Scientist: The target is a putative Se/S carrier protein-like domain-containing protein from Oceanospirillales: MKRAFILLNNMRSAIKAEAWCREQSIACEVIPVPRQLSSECGMCLEIDSERADHVQKQLLAAGFSLTLAYL

The starting nanobody, numbered sequentially, is: EVQLVESGGGLVQPGGSLRLSCAASGFSSTIDFMAWFRQAPGKEREGVSGIDIGDGGTYYADSVKGRFTISSDNAKNTVYLQMNSLRPEDTAVYYCARYIFIRTSMLIKVANIYWGKGTLVTVSS

Colleague: All structures and binding changes here are computed, not measured.

Scientist: The first edit is Met106Gly, at a CDR3 methionine with no steady target contact. Is this mutant a stronger binder than the starting design?

Colleague: Yes, it is predicted to be stronger, and the edit is kept. Gly106 takes over from binder Leu107 in making a backbone hydrogen bond with target Tyr70, while Leu107 settles against target Ala69. Glycine's flexibility may help the loop align with this strand.

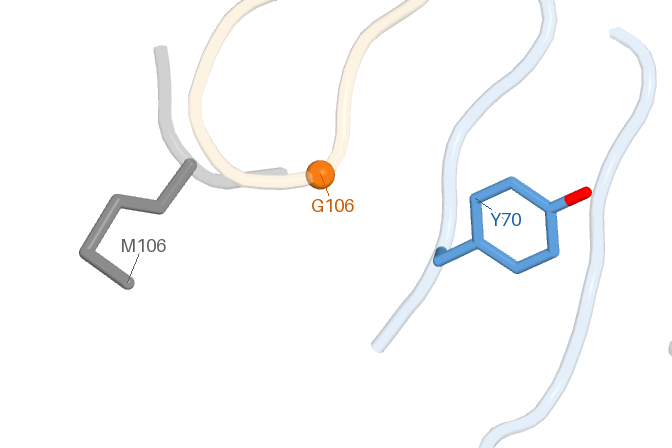
Met106Gly beside target Tyr70, with the old side chain gray, the new residue orange and the target blue. In every panel, a dashed line is a polar contact in that particular model; the description keeps to bonds found in a majority of the models.

Scientist: In Ala35Tyr/Asp52Trp, the alanine has no steady contact, while the aspartate forms a salt bridge with target Lys57, near target Asp53. How would you describe the impact?

Colleague: Strongly negative, by prediction, so the pair is dropped. No reliable pose emerges. Losing the salt bridge or crowding in two large rings could be responsible.

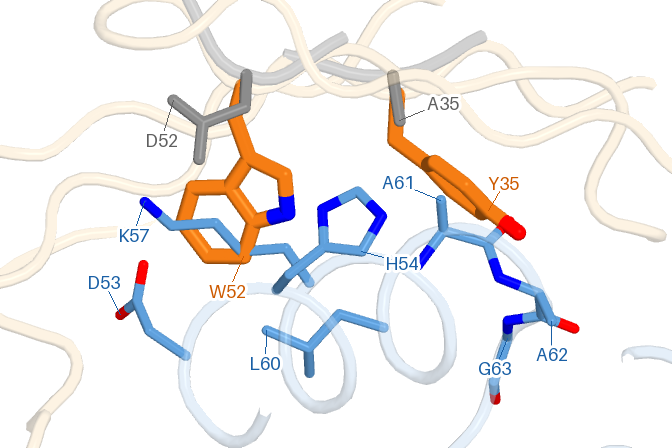
Ala35Tyr/Asp52Trp overlaid on the earlier pose, with target residues including Asp53, Lys57 and Ala61.

Scientist: Binder Tyr59 rests against target Gln58, and binder Leu107 against target Ala69. What's the likely effect of Tyr59Leu/Leu107Ser?

Colleague: A large predicted loss in binding, so neither is kept. The binder cannot be placed with confidence. Both side chains shrink, which may remove useful packing surface.

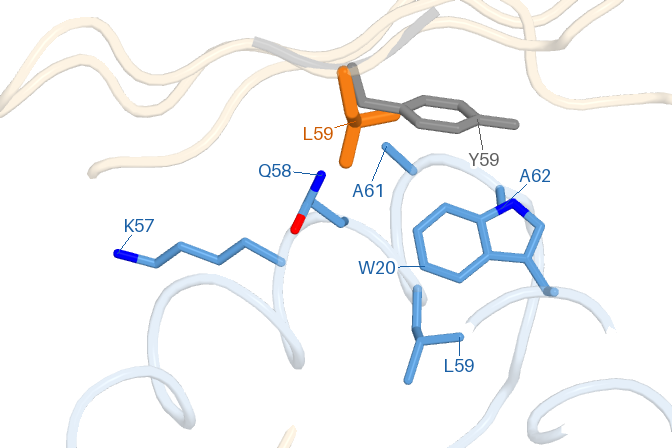
Tyr59Leu overlaid on the earlier pose, near target Trp20, Gln58, Ala61 and Ala62.

Scientist: Binder Thr58 grazes target His54. Binder Ile108 contacts target Leu68, and its backbone hydrogen-bonds to that residue and target Gln56. Would Thr58Asp/Ile108Leu be a stronger or weaker candidate?

Colleague: Weaker, the prediction suggests, so it is set aside. Asp58 has no steady partner, and Leu108 lies against target Asp53, keeping the Gln56 bond but losing Leu68. That looser hold on the strand may explain the loss.

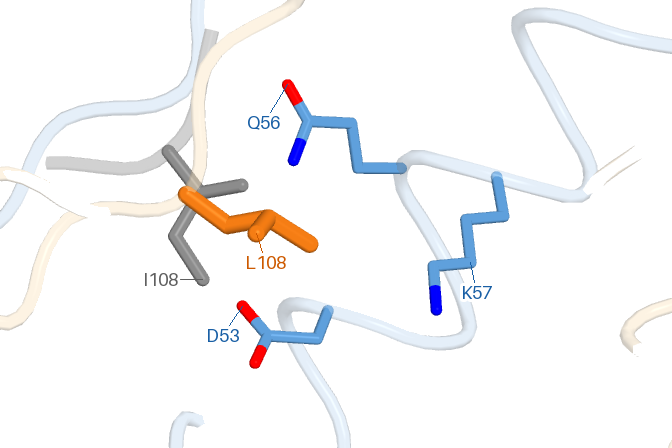
Ile108Leu near target Asp53, Gln56 and Lys57, with the old binder overlaid on the new pose.

Scientist: Phe101Asn/Ile108Gln replaces that same isoleucine and a ring lying against target Lys57 and Leu60. Is it stronger than the best design so far?

Colleague: No, it is predicted to be far weaker and is discarded. There is no trustworthy pose, but polar amides may be poor substitutes where hydrophobic side chains meet the target's leucines.

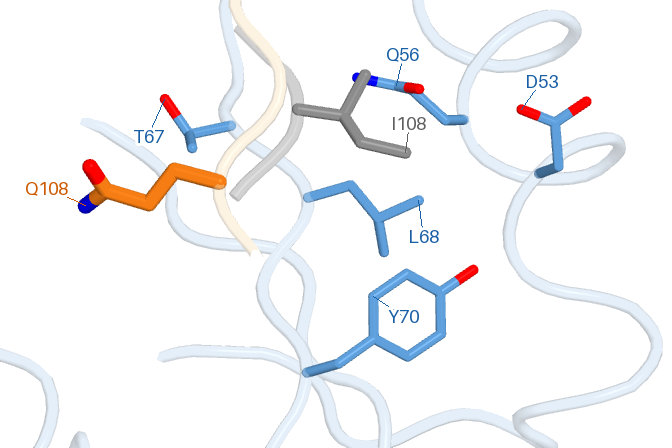
Ile108Gln overlaid on the earlier pose, near target Gln56, Leu68 and Tyr70.

Scientist: In Phe33Leu/Ser105Gly, the CDR1 phenylalanine touches target Lys57 and Ala61, while the serine has no steady contact. What is the impact?

Colleague: Positive, as modelled, and both edits carry forward. Leu33 keeps Lys57 and trades Ala61 for target Leu60. Gly105 makes no steady contact, and binder Ile108 loses its bond to target Gln56. Leucine may fit this helix better, or glycine may relax CDR3; the two cannot be separated.

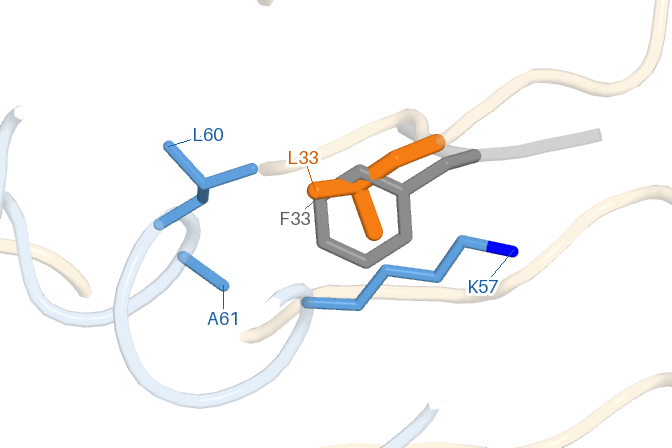
Phe33Leu with target Lys57, Leu60 and Ala61.

Scientist: Binder Tyr59, in CDR2, now spans target Trp20, Gln58, Ala61 and Ala62. What's the likely effect of Tyr59Arg?

Colleague: A predicted loss, so tyrosine stays. Arginine keeps those contacts except Trp20, and binder Lys65 loses its hydrogen bond to target Gln24. An aromatic ring probably covers this largely nonpolar patch better than a flexible, charged chain.

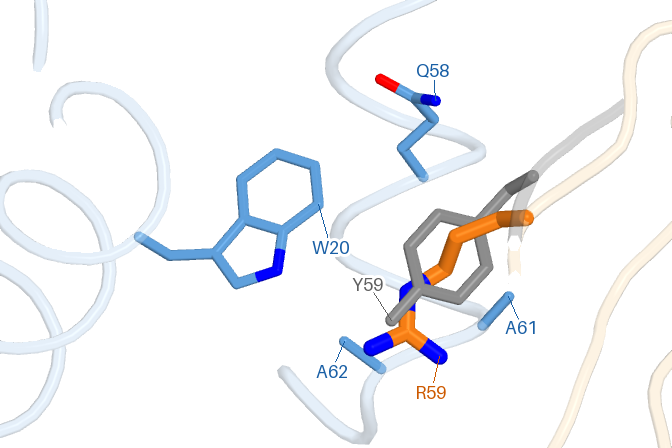
Tyr59Arg with target Trp20, Gln58, Ala61 and Ala62.

Scientist: Binder Leu33 touches target Lys57 and Leu60, and binder Gly106 bonds with target Tyr70. Would Leu33Lys/Gly106His be stronger or weaker?

Colleague: Much weaker, by prediction, and it is dropped. No dependable pose appears. The new lysine might repel Lys57, and histidine might resist a backbone shape that glycine allows.

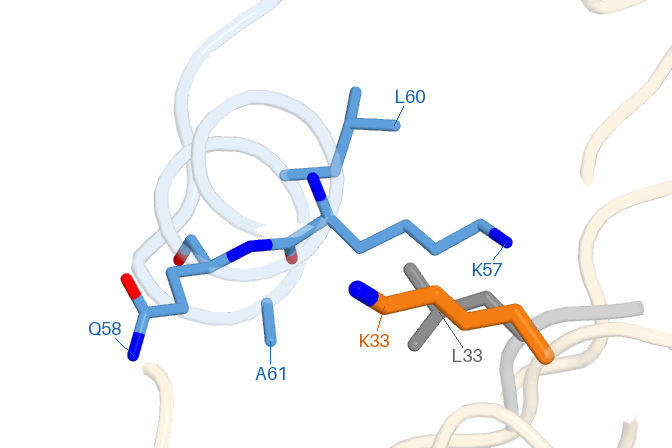
Leu33Lys overlaid on the earlier pose, near target Lys57, Leu60 and Ala61.

Scientist: Asp52His/Phe101Ile changes the aspartate paired with target Lys57 and the ring against target Lys57 and Leu60. Does it bind more strongly than the best design so far?

Colleague: No, computed binding is far weaker, so neither stays. The pose shifts, His52 touches Lys57 without a salt bridge, and Ile101 only brushes Leu60. Losing both charge pairing and packing is a plausible cause.

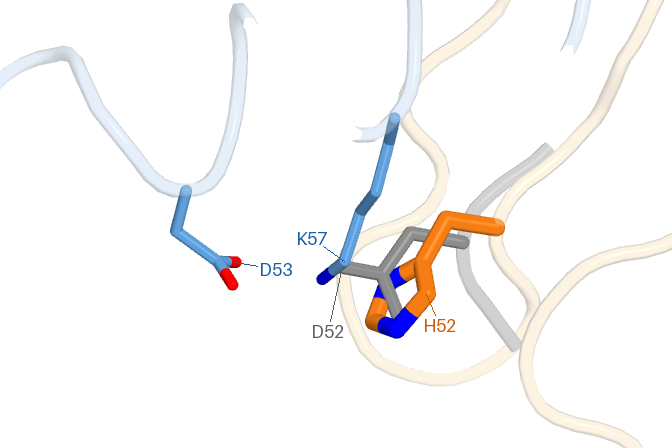
Asp52His with target Asp53 and Lys57.

Scientist: Phe101Leu/Ile108Val changes that same ring and the isoleucine holding target Leu68. How would you describe its impact?

Colleague: Positive, by prediction, making it the best design so far. Leu101 only skims target Gln56, Lys57 and Leu60. Val108 keeps its hold on Leu68, adding packing and a backbone hydrogen bond to Gln56, while binder Arg103 gains a salt bridge with target Asp53. The smaller side chains may together let CDR3 seat better.

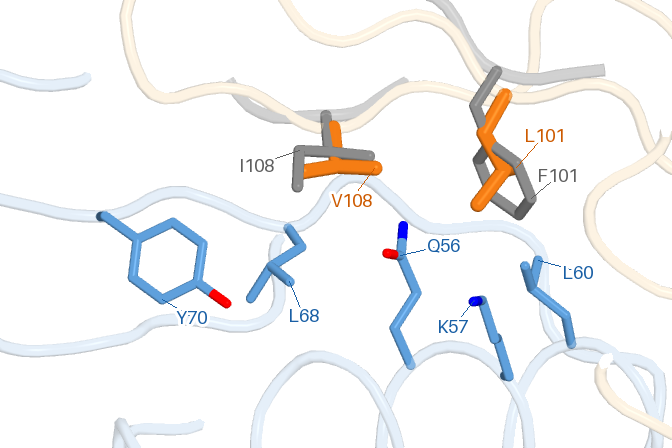
Phe101Leu/Ile108Val with target Gln56, Lys57, Leu60, Leu68 and Tyr70.

Scientist: Gly54Asn/Gly57Asn replaces CDR2 glycines that lack steady contacts. What's the likely effect?

Colleague: No real change is predicted, so the glycines remain. Asn57 hydrogen-bonds to target His54, while binder Asn54 finds no partner. The new bond may merely replace one with water.

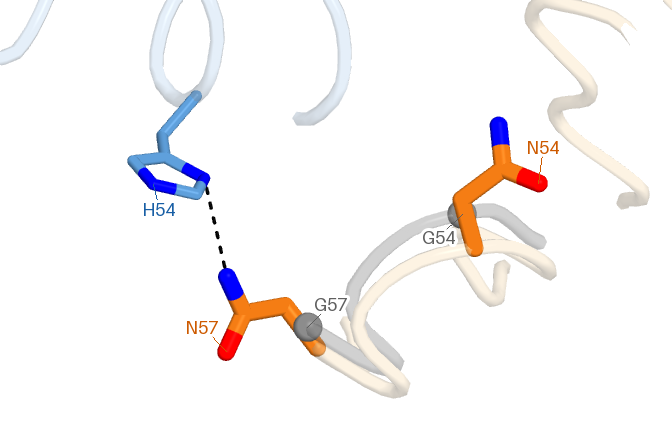
Gly54Asn/Gly57Asn with target His54.

Scientist: Binder Val108 holds target Gln56 and Leu68, and binder Lys109 grazes target Thr67. Would Val108Met/Lys109Tyr be a stronger or weaker candidate?

Colleague: Far weaker, as modelled, and it is dropped. Yet Met108 keeps valine's contacts, and Tyr109 rests on Thr67. Binder Asp55 comes near target Asp53, possibly adding repulsion, but the contacts don't explain so large a loss.

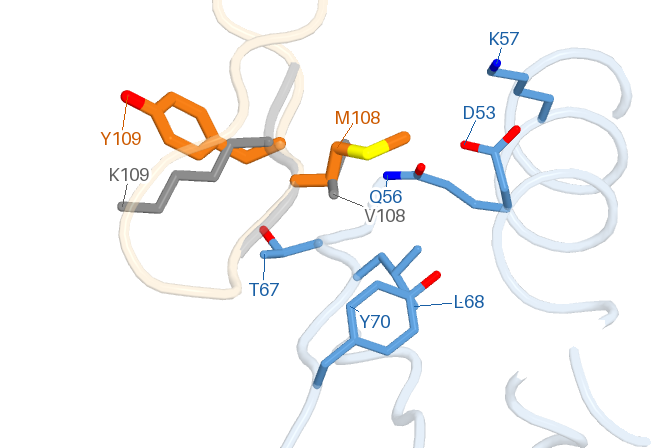
Val108Met/Lys109Tyr with target residues including Gln56, Thr67 and Leu68.

Scientist: Neither isoleucine in Ile31Glu/Ile113Glu has a steady contact. Is this mutant stronger than the best design so far?

Colleague: No, it is predicted to be equivalent and isn't adopted. Neither glutamate engages the target, which probably explains the tolerance. Among changes elsewhere, binder Tyr99 loses its hydrogen bond to target Leu60.

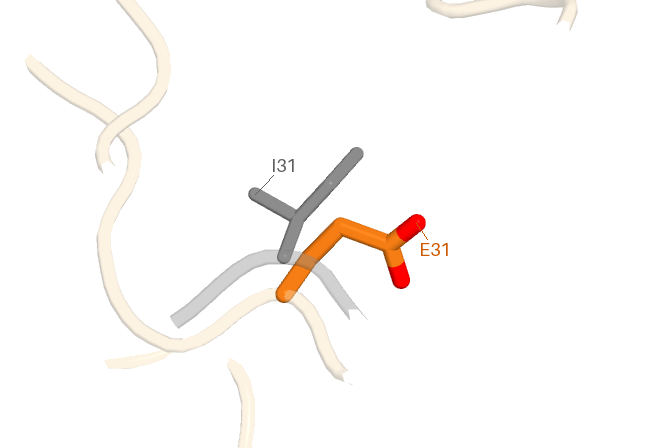
Ile31Glu, with no target residue near enough to draw.

Scientist: Binder Leu33 meets target Lys57 and Leu60, and binder Ala35 now touches target Ala61. What impact does Leu33Asn/Ala35Glu have?

Colleague: A strongly negative one, by prediction, so both are rejected. The pose shifts: Glu35 hydrogen-bonds to target His54 and forms a salt bridge with Lys57, but Asn33 loses Leu60, and binder Phe37 leaves target Gly63. The new polar bonds apparently cannot repay the lost packing.

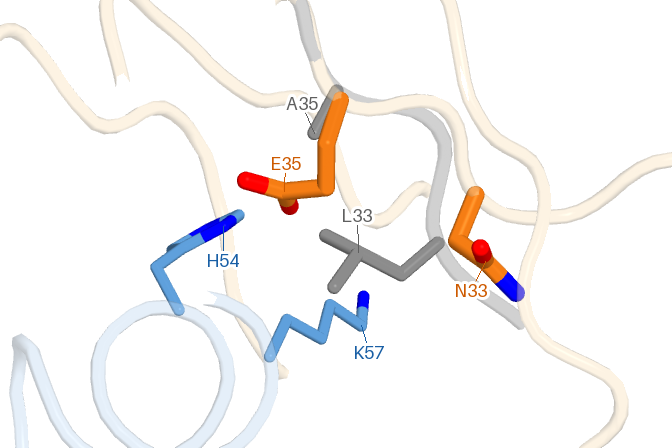
Leu33Asn/Ala35Glu near target His54 and Lys57, with the old binder overlaid on the new pose.

Scientist: Binder Tyr99 leans on target Leu60 and hydrogen-bonds to its backbone. What's the likely effect of Tyr99Phe?

Colleague: No real change in computed binding, so tyrosine stays. Phenylalanine keeps the packing without the bond, suggesting that the hydroxyl adds little.

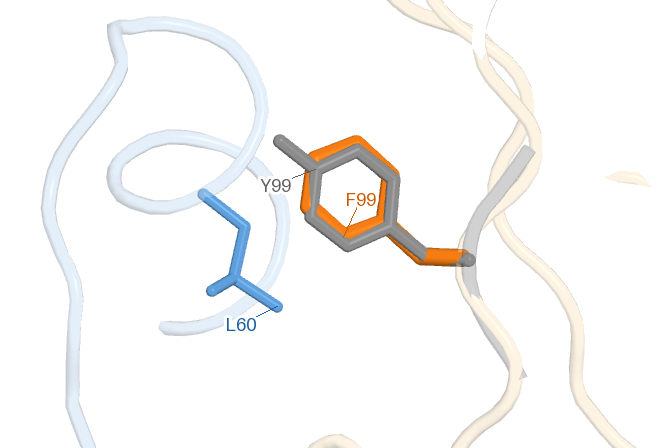
Tyr99Phe with target Leu60.

Scientist: Ile31Glu/Ile102Arg replaces CDR1 and CDR3 residues without steady contacts. Would it be stronger or weaker?

Colleague: Neither; it is modelled as equivalent and isn't kept. Glu31 just brushes target Lys57, probably too lightly to matter, and Arg102 has no steady partner.

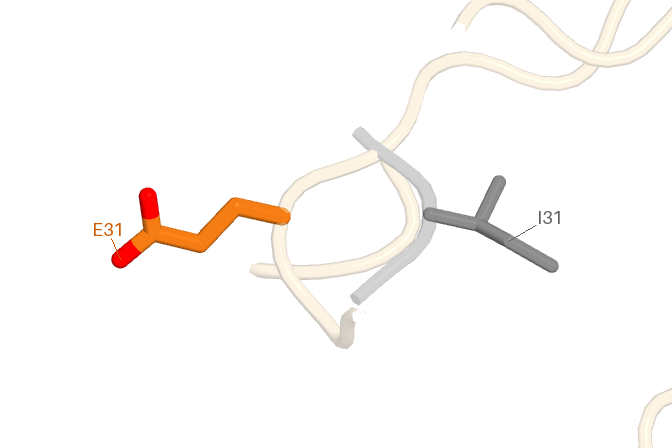
Ile31Glu, with the old binder overlaid on the new pose and no target residue near enough to draw.

Scientist: Ile31Glu/Ile100Glu also replaces isoleucines that don't steadily touch the target. Is it stronger than the best design so far?

Colleague: No, predicted binding is about the same, so the design is unchanged. Glu31 again grazes target Lys57, and Glu100 makes no steady contact. Both seem peripheral.

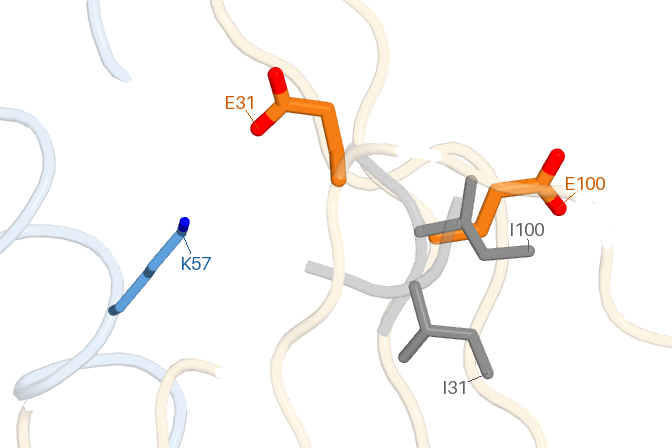
Ile31Glu/Ile100Glu with target Lys57, the old binder overlaid on the new pose.

Scientist: Binder Ser29, in CDR1, has no steady contact either. How would you describe the impact of Ser29Pro?

Colleague: Negligible, by prediction, and serine remains. Proline gains no contact, and any stiffening here seems unimportant.

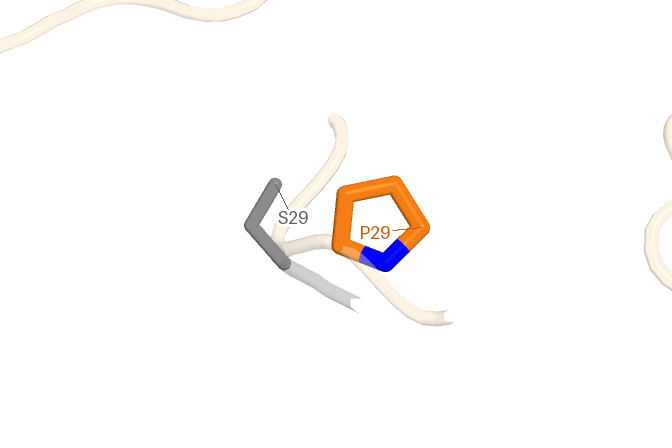
Ser29Pro, with no target residue near enough to draw.

Scientist: Which design is best overall?

Colleague: The one carrying Phe33Leu/Phe101Leu/Ser105Gly/Met106Gly/Ile108Val. It is predicted to bind far better than the start, with a confidently modelled interface: EVQLVESGGGLVQPGGSLRLSCAASGFSSTIDLMAWFRQAPGKEREGVSGIDIGDGGTYYADSVKGRFTISSDNAKNTVYLQMNSLRPEDTAVYYCARYILIRTGGLVKVANIYWGKGTLVTVSS

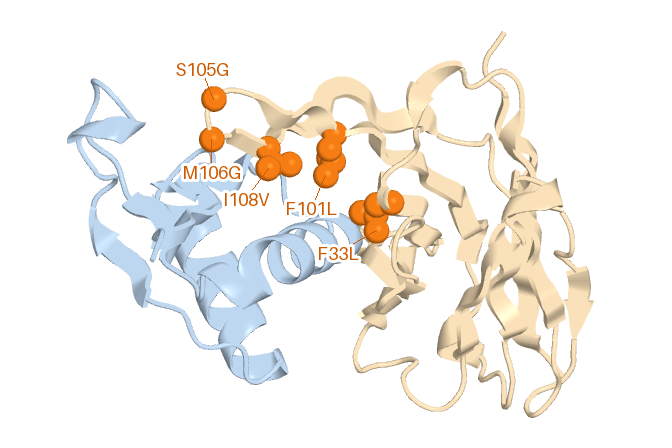
The final complex, with the target pale blue, the binder pale orange and side chains that differ from the start as orange spheres.

Scientist: So what does this target want from a binder?

Colleague: The predictions favor nonpolar cover for the target helix around Lys57, Leu60 and Ala61. The binder supplies it with Leu33, a small Ala35, Phe37, Val110 and either tyrosine or phenylalanine at 99, while its Tyr59 also reaches target Trp20. Charge pairs border that patch: binder Asp52 with target Lys57, and binder Arg103 with target Asp53.

They also favor a CDR3 that pairs backbone to backbone with the target strand, through binder Gly106 to target Tyr70 and a compact binder Val108 to target Leu68, accompanied by leucine at 101.

They argue against arginine at binder position 59. Polar residues at 33, bulk or charge at 35, replacing Asp52, and leucine, glutamine or methionine at 108 also look risky, though that evidence comes only from paired edits. Adding charges or hydrogen bonds at the periphery brings no predicted gain.